# Minibinder variants against a bacterial nucleotidyl transferase domain protein

The target is a bacterial polymerase nucleotidyl transferase domain-containing protein, possibly represented here by a single domain.

Target sequence: MKTKKEYIELLRSYFLNNAKGYGVVRMALFGSVVRNEQTENSDVDVAYEGEANLLLRSRMKQELESLFGCKVDLVRLRKQLAGSDFGKNISKDLVYV

Starting minibinder, 63 residues in three helices: MSEEEEKEMELMRKQLKELGLPDILIDKVLEIMFTGDDSPPNRAIIEKGEKYVEEALKRKAAQ

The predicted pose of the binder on its target:
Amino acid sequence: MKTKKEYIELLRSYFLNNAKGYGVVRMALFGSVVRNEQTENSDVDVAYEGEANLLLRSRMKQELESLFGCKVDLVRLRKQLAGSDFGKNISKDLVYV
Amino acid sequence: MSEEEEKEMELMRKQLKELGLPDILIDKVLEIMFTGDDSPPNRAIIEKGEKYVEEALKRKAAQ
């Protein structure tokens, strides 16, 4: 099982080497991993800023799941999230890479 | 919604239809991606779309 620090380093490398070239502006971890509450079967919650593009989203999910060795739950960050209860809750936990 | 966003949405609709996604799923996914948010109910729909795309691309790669 990977630690919070290990996930941060992996996501940073993925962003710099892959996602940035796809046009992704920022990436972050959130949820149980950043709170150090993950288990062996926990999904890893990843947020990104980028275009509305399902093909890109599907590609990144697959690449990140391969890199992390576990299921990844992607959320695209948008201005509309900032005012919602959902957006406020994830904003508390965001760790940008 | 801007003219550029409308063009992007229609291009993606065409791509998803060519990949074989059901029209109902395409409509829901595009609505969420261009006008909605990634709250838990909407994420389940997006994940279904992601799976369809993944499976369609795997079939194409196996040819």
């Amino acid at each position: 099982m990977k630690t919070k620090k290990e996930y941060i380093e992996l996501l940073r490398s993925y962003f710099l080497n892959n996602a940035k070239g796809y046009g992704v502006v920022r990436m972050a971890l959130f949820g149980s991993v950043v709170r150090n509450e993950q288990t062996e079967n926990s999904d890893v919650d990843v947020a990104y800023e980028g275009e509305a593009n399902l093909l890109l989203r599907s590609r990144m999910k697959q690449e990140l799941e391969s890199l992390f060795g576990c299921k990844v739950d992607l959320v695209r960050l948008r201005k509309q999230l900032a005012g919602s209860d959902f957006g406020k809750n994830i904003s508390k936990d965001l760790v940008y890479v | 919604m801007s003219e550029e966003e409308e063009k992007e949405m229609e291009l993606m609709r065409k791509q998803l239809k060519e990949l074989g996604l059901p029209d109902i799923l395409i409509d829901k996914v595009l609505e969420i991606m261009f006008t909605g948010d990634d709250s838990p109910p909407n994420r389940a729909i997006i994940e279904k779309g992601e799976k369809y795309v993944e499976e369609a691309l795997k079939r194409k790669a196996a040819q």

The site on the target combines hydrophobic side chains (Leu54, Leu55, Val75, Leu81, Phe86) with basic ones (Arg57, Lys61, Arg76, Arg78) and the acidic Glu51 and Asp73. All structures are modelled, and every binding outcome is a prediction from an interface score rather than a measurement. Each variant is built on and compared with the reference, the best design so far.

Variant 1. The binder's swaps are Phe34 to Tyr in helix 2 and Glu47 to Arg in helix 3. Phe34 rests on target Ala52, while Glu47 pairs with target Lys61 but lies near the like-charged Asp73. The modelled interface improves, and this becomes the reference. Tyr34 adds a hydrogen bond to the Ala52 backbone, and Arg47 forms a salt bridge with Asp73. Either the added hydroxyl or the change from repulsion to attraction could be responsible.

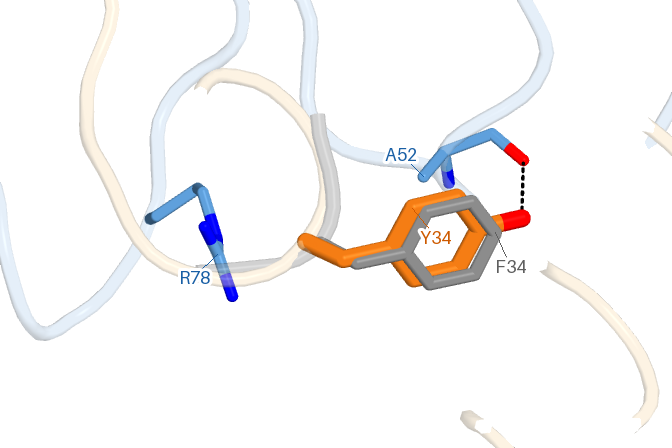
Phe34 to Tyr beside target Ala52 and Arg78, with the old side chain gray, the new one orange and target residues blue. The close-ups each come from a single predicted structure, whose polar contacts are dashed; the text follows the consensus of the predictions, so the two can differ.

Variant 2. Met33 to Glu in helix 2 comes with Glu54 to Tyr in helix 3. Met33 lies against target Ala52, Asn53 and Leu54, and binder Glu54 against target Gln62. The score is about level, so the reference stays. Glu33 trades its packing for salt bridges with target Arg57 and Arg76, and Tyr54 adds a backbone hydrogen bond with target Ser58. Gains and losses may cancel.

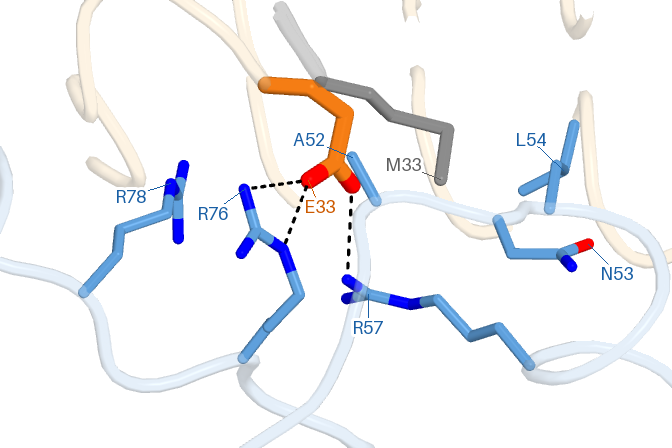
Met33 to Glu among target Ala52, Leu54, Arg57 and Arg76.

Variant 3. The swaps are Met12 to Val in helix 1 and Arg43 to Asn in helix 3. Met12 touches target Asn53 and Leu55; Arg43 bridges to target Asp45 and Asp73 and leans on Val75 and Phe86. The variant is inferior by the score. Val12 retains only Asn53, and Asn43 hardly reaches the target, so either shortening could account for the loss.

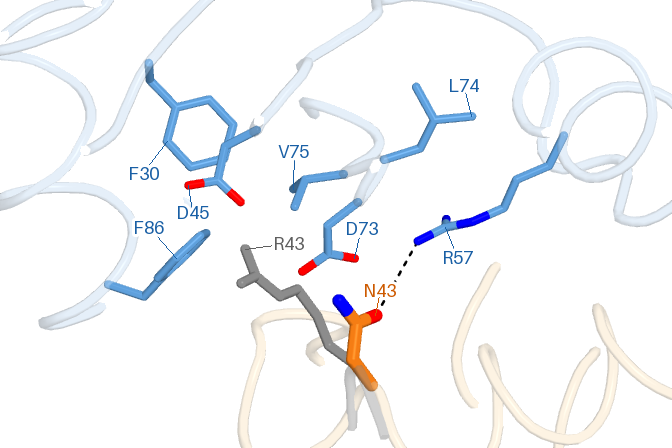
Arg43 to Asn near target Asp45, Asp73, Val75 and Phe86.

Variant 4. Two binder loop positions change, Leu21 to Ile and Ser39 to Leu. Leu21 grazes target Leu54, and Ser39 sits against target Phe86. The pair is predicted to destabilize the complex greatly, and the binder cannot be placed reliably. Leucine may crowd Phe86, or the branched isoleucine may distort its own loop.

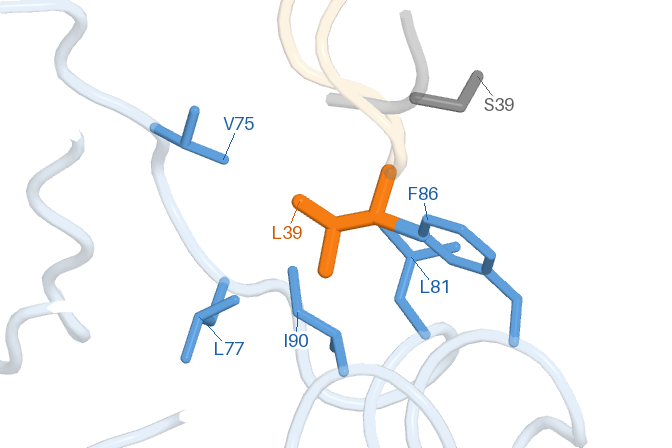
Ser39 to Leu with target Val75, Leu81 and Phe86.

Variant 5. Met12 to Leu accompanies Glu54 to Tyr. The methionine contacts target Asn53 and Leu55, and the glutamate target Gln62. The modelled interface deteriorates. Leu12 moves onto target Leu54, Tyr54 stays on Gln62, and binder Asp38 loses its salt bridge to target Arg57. Repacking at helix 1 may disturb distant contacts, although neither swap is isolated.

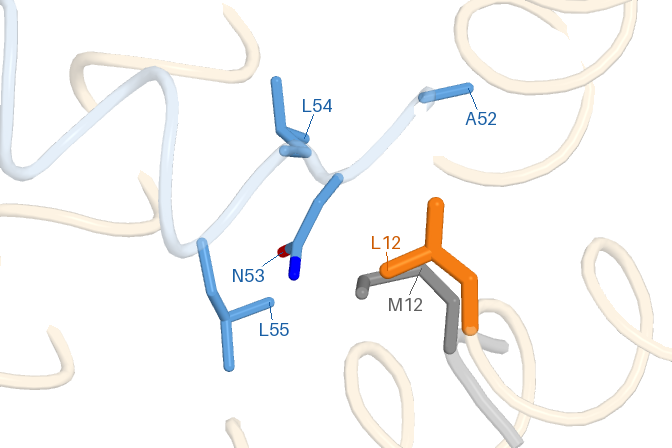
Met12 to Leu beside target Asn53, Leu54 and Leu55.

Variant 6. Helix 3 takes Val53 to Ile and Glu54 to Gln. Val53 nestles among target Leu54, Leu55 and Ser58, while its neighbour meets target Gln62. The result is far inferior by the score, with no dependable binding geometry. One possibility is that the space around Val53 cannot hold another methyl group, but the lost charge may also matter.

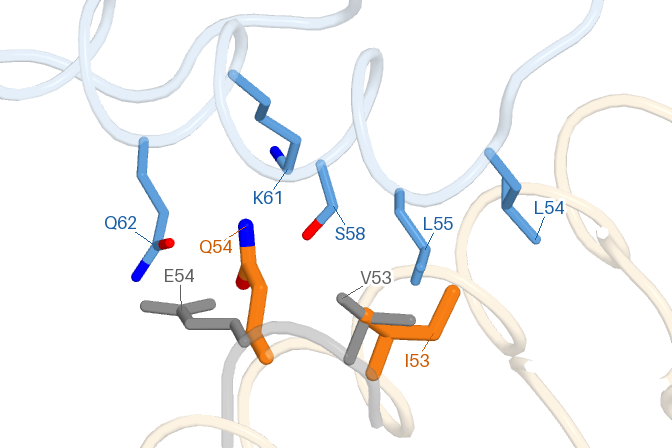
Val53 to Ile and Glu54 to Gln facing target Leu54, Leu55, Ser58 and Gln62.

Variant 7. The only swap is Val29 to Ile, at a helix 2 position touching target Leu54. It is predicted to destabilize the complex. Ile29 keeps that contact, but binder Ser39 leaves target Phe86, and binder Glu50 loses its backbone hydrogen bond with target Ser58. The extra bulk probably nudges the binder out of a close fit.

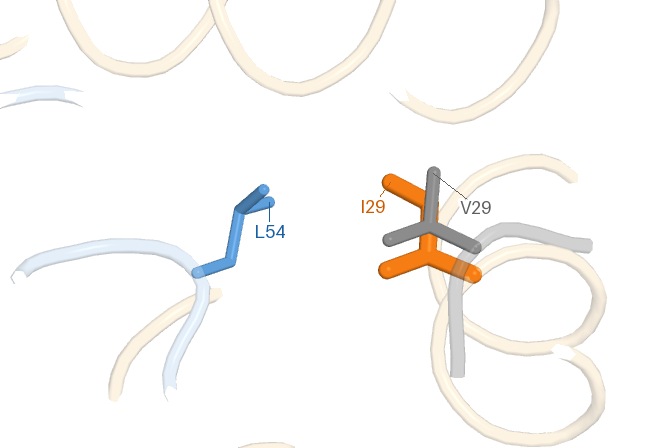
Val29 to Ile against target Leu54.

Variant 8. The loop after helix 2 receives Gly36 to Asp and Asp37 to Glu. Gly36 makes a backbone hydrogen bond with target Arg78, and Asp37 touches target Leu81. The variant is inferior by the score. Glu37 gains salt bridges to target Arg57 and Arg76, but the Arg78 bond disappears and binder Asp38 loses its bonds to Arg57 and the Arg76 backbone. The new glutamate seems to displace an already well-placed acid.

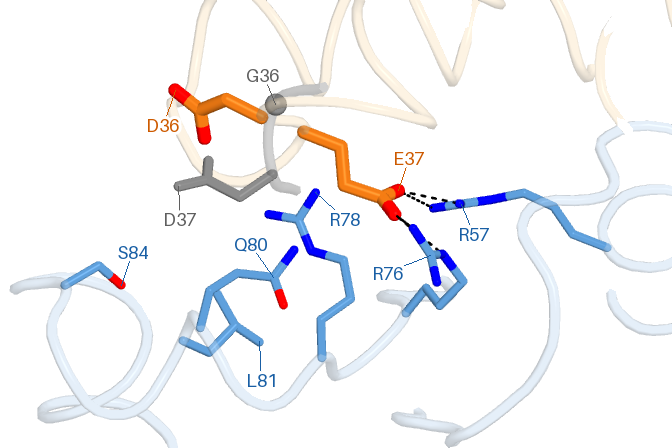
Gly36 to Asp and Asp37 to Glu near target Arg57, Arg76, Arg78 and Leu81.

Variant 9. Leu21 to Met is paired with Arg43 to Val. Leu21 only brushes target Leu54, whereas Arg43 engages target Asp45, Asp73, Val75 and Phe86. The modelled interface deteriorates sharply. The binder's position is too uncertain for contacts to show which swap is responsible.

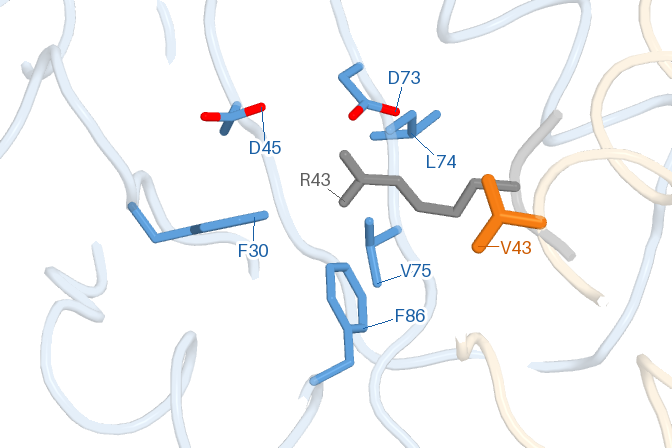
Arg43 to Val with target Asp45, Asp73, Val75 and Phe86.

Variant 10. Asp38 to Glu lengthens a binder loop residue that pairs with target Arg57, lies against Val75 and Arg76, and hydrogen-bonds to the Arg76 backbone. The variant is superior by the score and becomes the reference. Glu38 preserves these contacts and also reaches target Phe86, as does binder Asp37, while binder Ser39 and Pro40 draw away from it. The added methylene likely extends packing while keeping the charge in place.

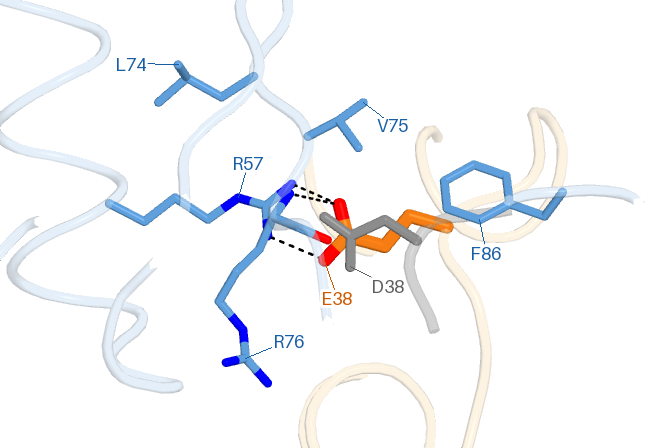
Asp38 to Glu among target Arg57, Val75, Arg76 and Phe86.

Variant 11. Thr35 to Tyr alters the end of helix 2, where threonine makes glancing contact with target Arg78. The score is essentially unchanged, and the swap is not kept. Tyr35 engages Arg78 just as little, suggesting that this side chain lies outside the main interface.

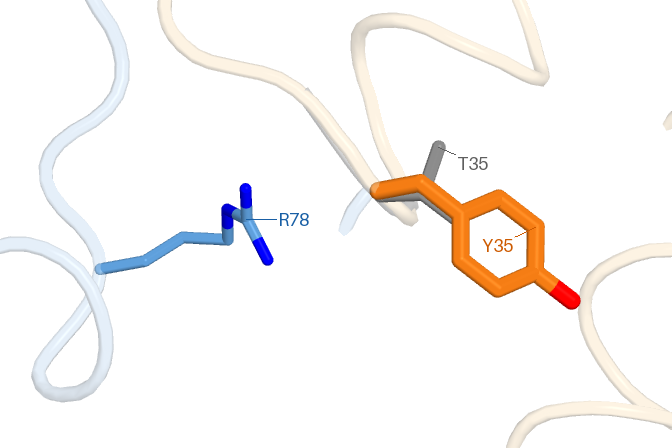
Thr35 to Tyr near target Arg78.

Variant 12. The swaps are Glu50 to Leu and Leu57 to Arg, both in helix 3. Glu50 forms salt bridges with target Arg57 and Lys61 and contacts Ser58; binder Leu57 has no lasting target partner. The variant is far inferior by the score. The binder shifts, putting Leu50 on target Phe86 and Asn89 and the new arginine against target Asp93. Removing the acid plausibly releases an anchor, though the arginine may also pull the binder away.

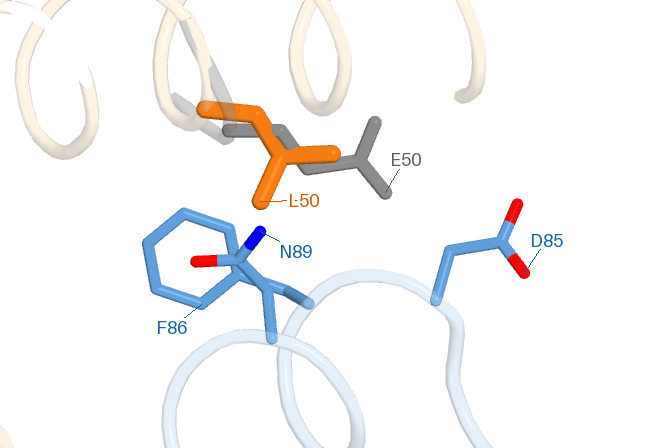
Glu50 to Leu near target Asp85, Phe86 and Asn89, with the old binder laid onto the new pose.

Variant 13. Leu16 to Asn in helix 1 comes with Ser39 to Thr in the loop. Leu16 rests on target Leu54, and Ser39 now only skims target Phe86. The modelled interface deteriorates. Asn16 still meets Leu54, Thr39 has no persistent contact, and binder Tyr34 and Gly36 lose hydrogen bonds to the target. A polar amide is probably a poor partner for leucine.

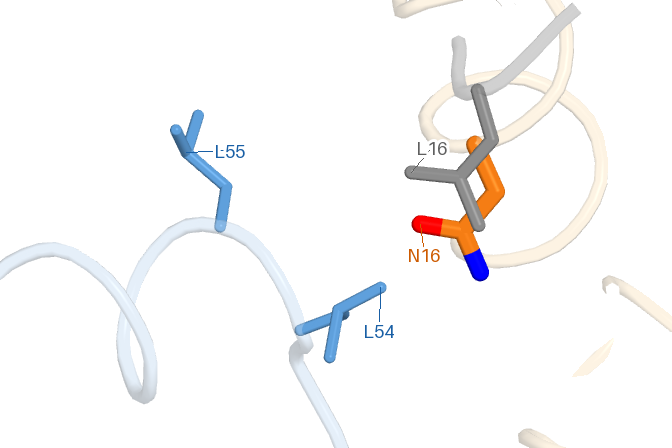
Leu16 to Asn beside target Leu54 and Leu55.

Variant 14. Arg43 to Ile is combined with Glu54 to Tyr. In this reference, Arg43 pairs with target Asp73 and touches Val75, and Glu54 touches target Gln62. The swaps are predicted to stabilize the complex, and both enter the reference. Ile43 makes little target contact, Tyr54 stays on Gln62, binder Arg47 adds packing against Asp73, and binder Ser39 and Pro40 return to target Phe86. Arg47 may make a second arginine dispensable, but neither swap can be credited alone.

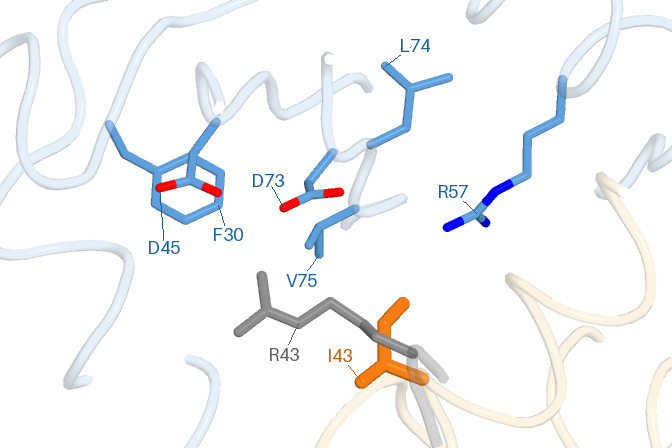
Arg43 to Ile near target Arg57, Asp73, Leu74 and Val75.

Variant 15. The swaps are Met33 to Glu and Glu38 to Asp. Met33 covers target Ala52, Asn53 and Leu54, and Glu38 holds target Arg57 and Arg76. The modelled interface deteriorates severely, leaving no trustworthy placement. Glu33 and Asp38 coexist without penalty in variant 2, so the surrounding sequence may matter, along with the reversal of the gain in variant 10.

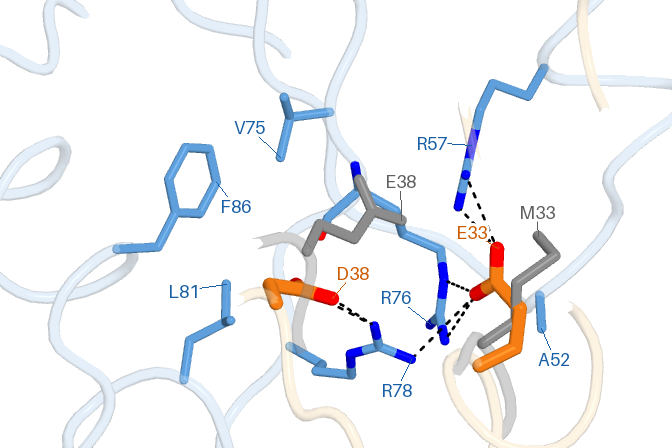
Met33 to Glu and Glu38 to Asp with target Ala52, Arg57, Arg76 and Phe86.

Variant 16. Thr35 to Asn changes the binder residue at the fringe of target Arg78. The score is about the same, and the reference stands. Asn35 scarcely meets Arg78, again consistent with a peripheral, tolerant position.

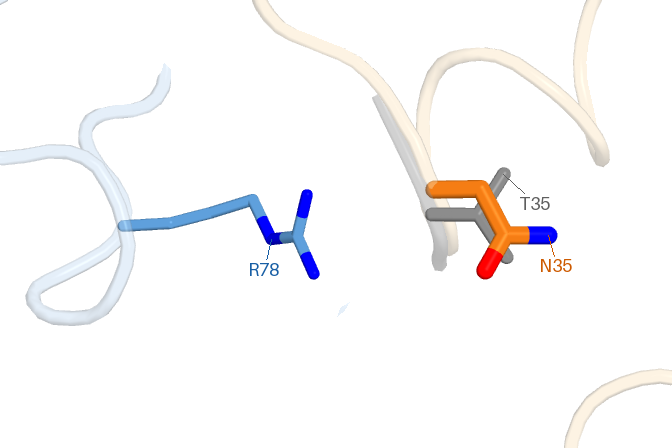
Thr35 to Asn beside target Arg78.

Variant 17. Ile32 to Glu replaces a helix 2 residue in only faint contact with target Arg78. The variant is far inferior by the score. Glu32 forms no salt bridge there, and binder Asp37 slips from target Leu81 to Gln80. These contacts do not explain so large a loss; isoleucine may support the binder's own fold.

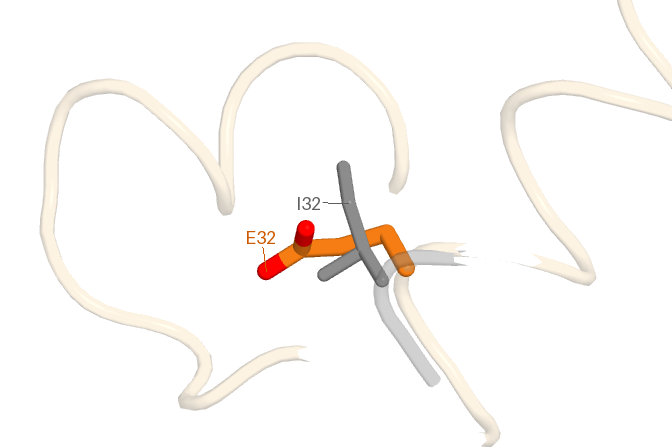
Ile32 to Glu, with no target residue close enough to be drawn.

Variant 18. Glu38 to His acts on the loop residue bonded to target Arg57 and the Arg76 backbone. It is predicted to destabilize the complex strongly, and no reliable arrangement emerges. A mostly neutral ring presumably cannot replace a carboxylate beside arginine.

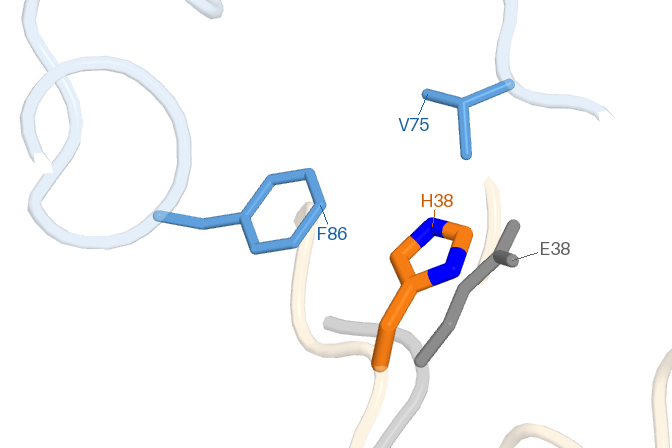
Glu38 to His near target Val75 and Phe86, with the old binder laid onto the new pose.

Variant 19. Leu21 to His accompanies Glu38 to Met. Leu21 lightly touches target Leu54, and Glu38 engages target Arg57 and Arg76. The variant is far inferior by the score, and its placement is unresolved. Methionine offers length without charge, which fits a need for an acid here, although His21 may contribute.

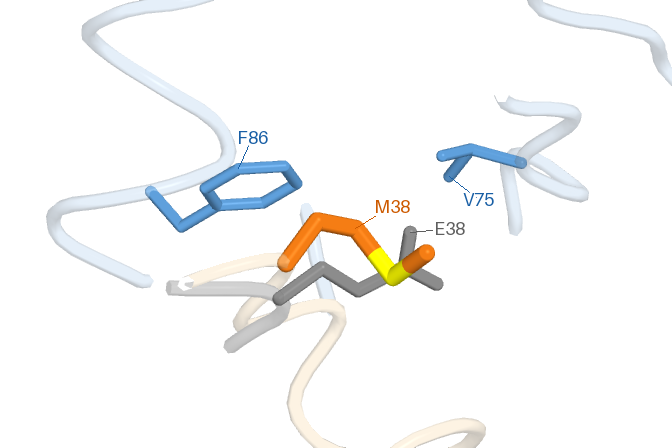
Glu38 to Met near target Val75 and Phe86, with the old binder laid onto the new pose.

The best design is variant 14, which is far superior to the start by the score and has a confidently predicted interface. It carries Phe34 to Tyr, Asp38 to Glu, Arg43 to Ile, Glu47 to Arg and Glu54 to Tyr.

Final sequence: MSEEEEKEMELMRKQLKELGLPDILIDKVLEIMYTGDESPPNIAIIRKGEKYVYEALKRKAAQ

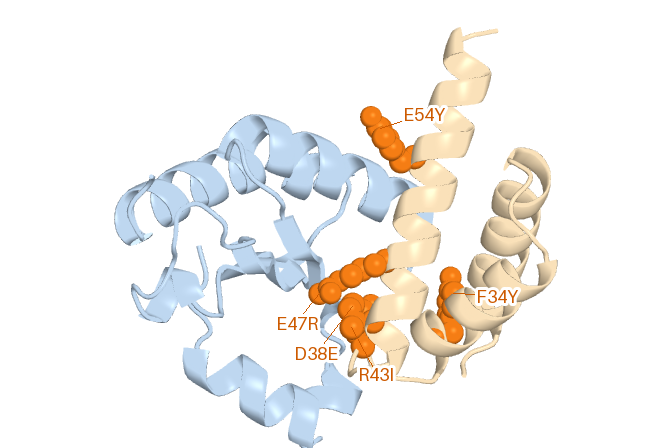
The whole final complex, with the target pale blue, the binder pale orange and side chains that differ from the start as orange spheres.

The predictions favor a closely fitted hydrophobic face over target Leu54 and Leu55, supplied by binder Met12, Leu16, Leu19, Val29, Met33 and Val53. Around it, they favor complementary charges: binder Glu38 and Glu50 toward target Arg57, and binder Arg47 toward target Asp73. The evidence is clearest at binder position 38, where glutamate outranks aspartate and far outranks histidine. Binder Tyr34, bonded to the target Ala52 backbone, is supported only as part of a paired swap, as are Ile43, Arg47 and Tyr54.

The predictions also favor keeping the binder's loop compact, with Gly36 at target Arg78 and Ser39 and Pro40 at target Phe86. Binder position 35 tolerates both replacements tried. The changes to avoid in the binder are extra bulk at Val29, an acid at Ile32 and loss of the charge at Glu38. With less certainty, because they come in pairs, swaps at Met12, Leu16, Leu21, Glu50 and Val53 are also disfavored.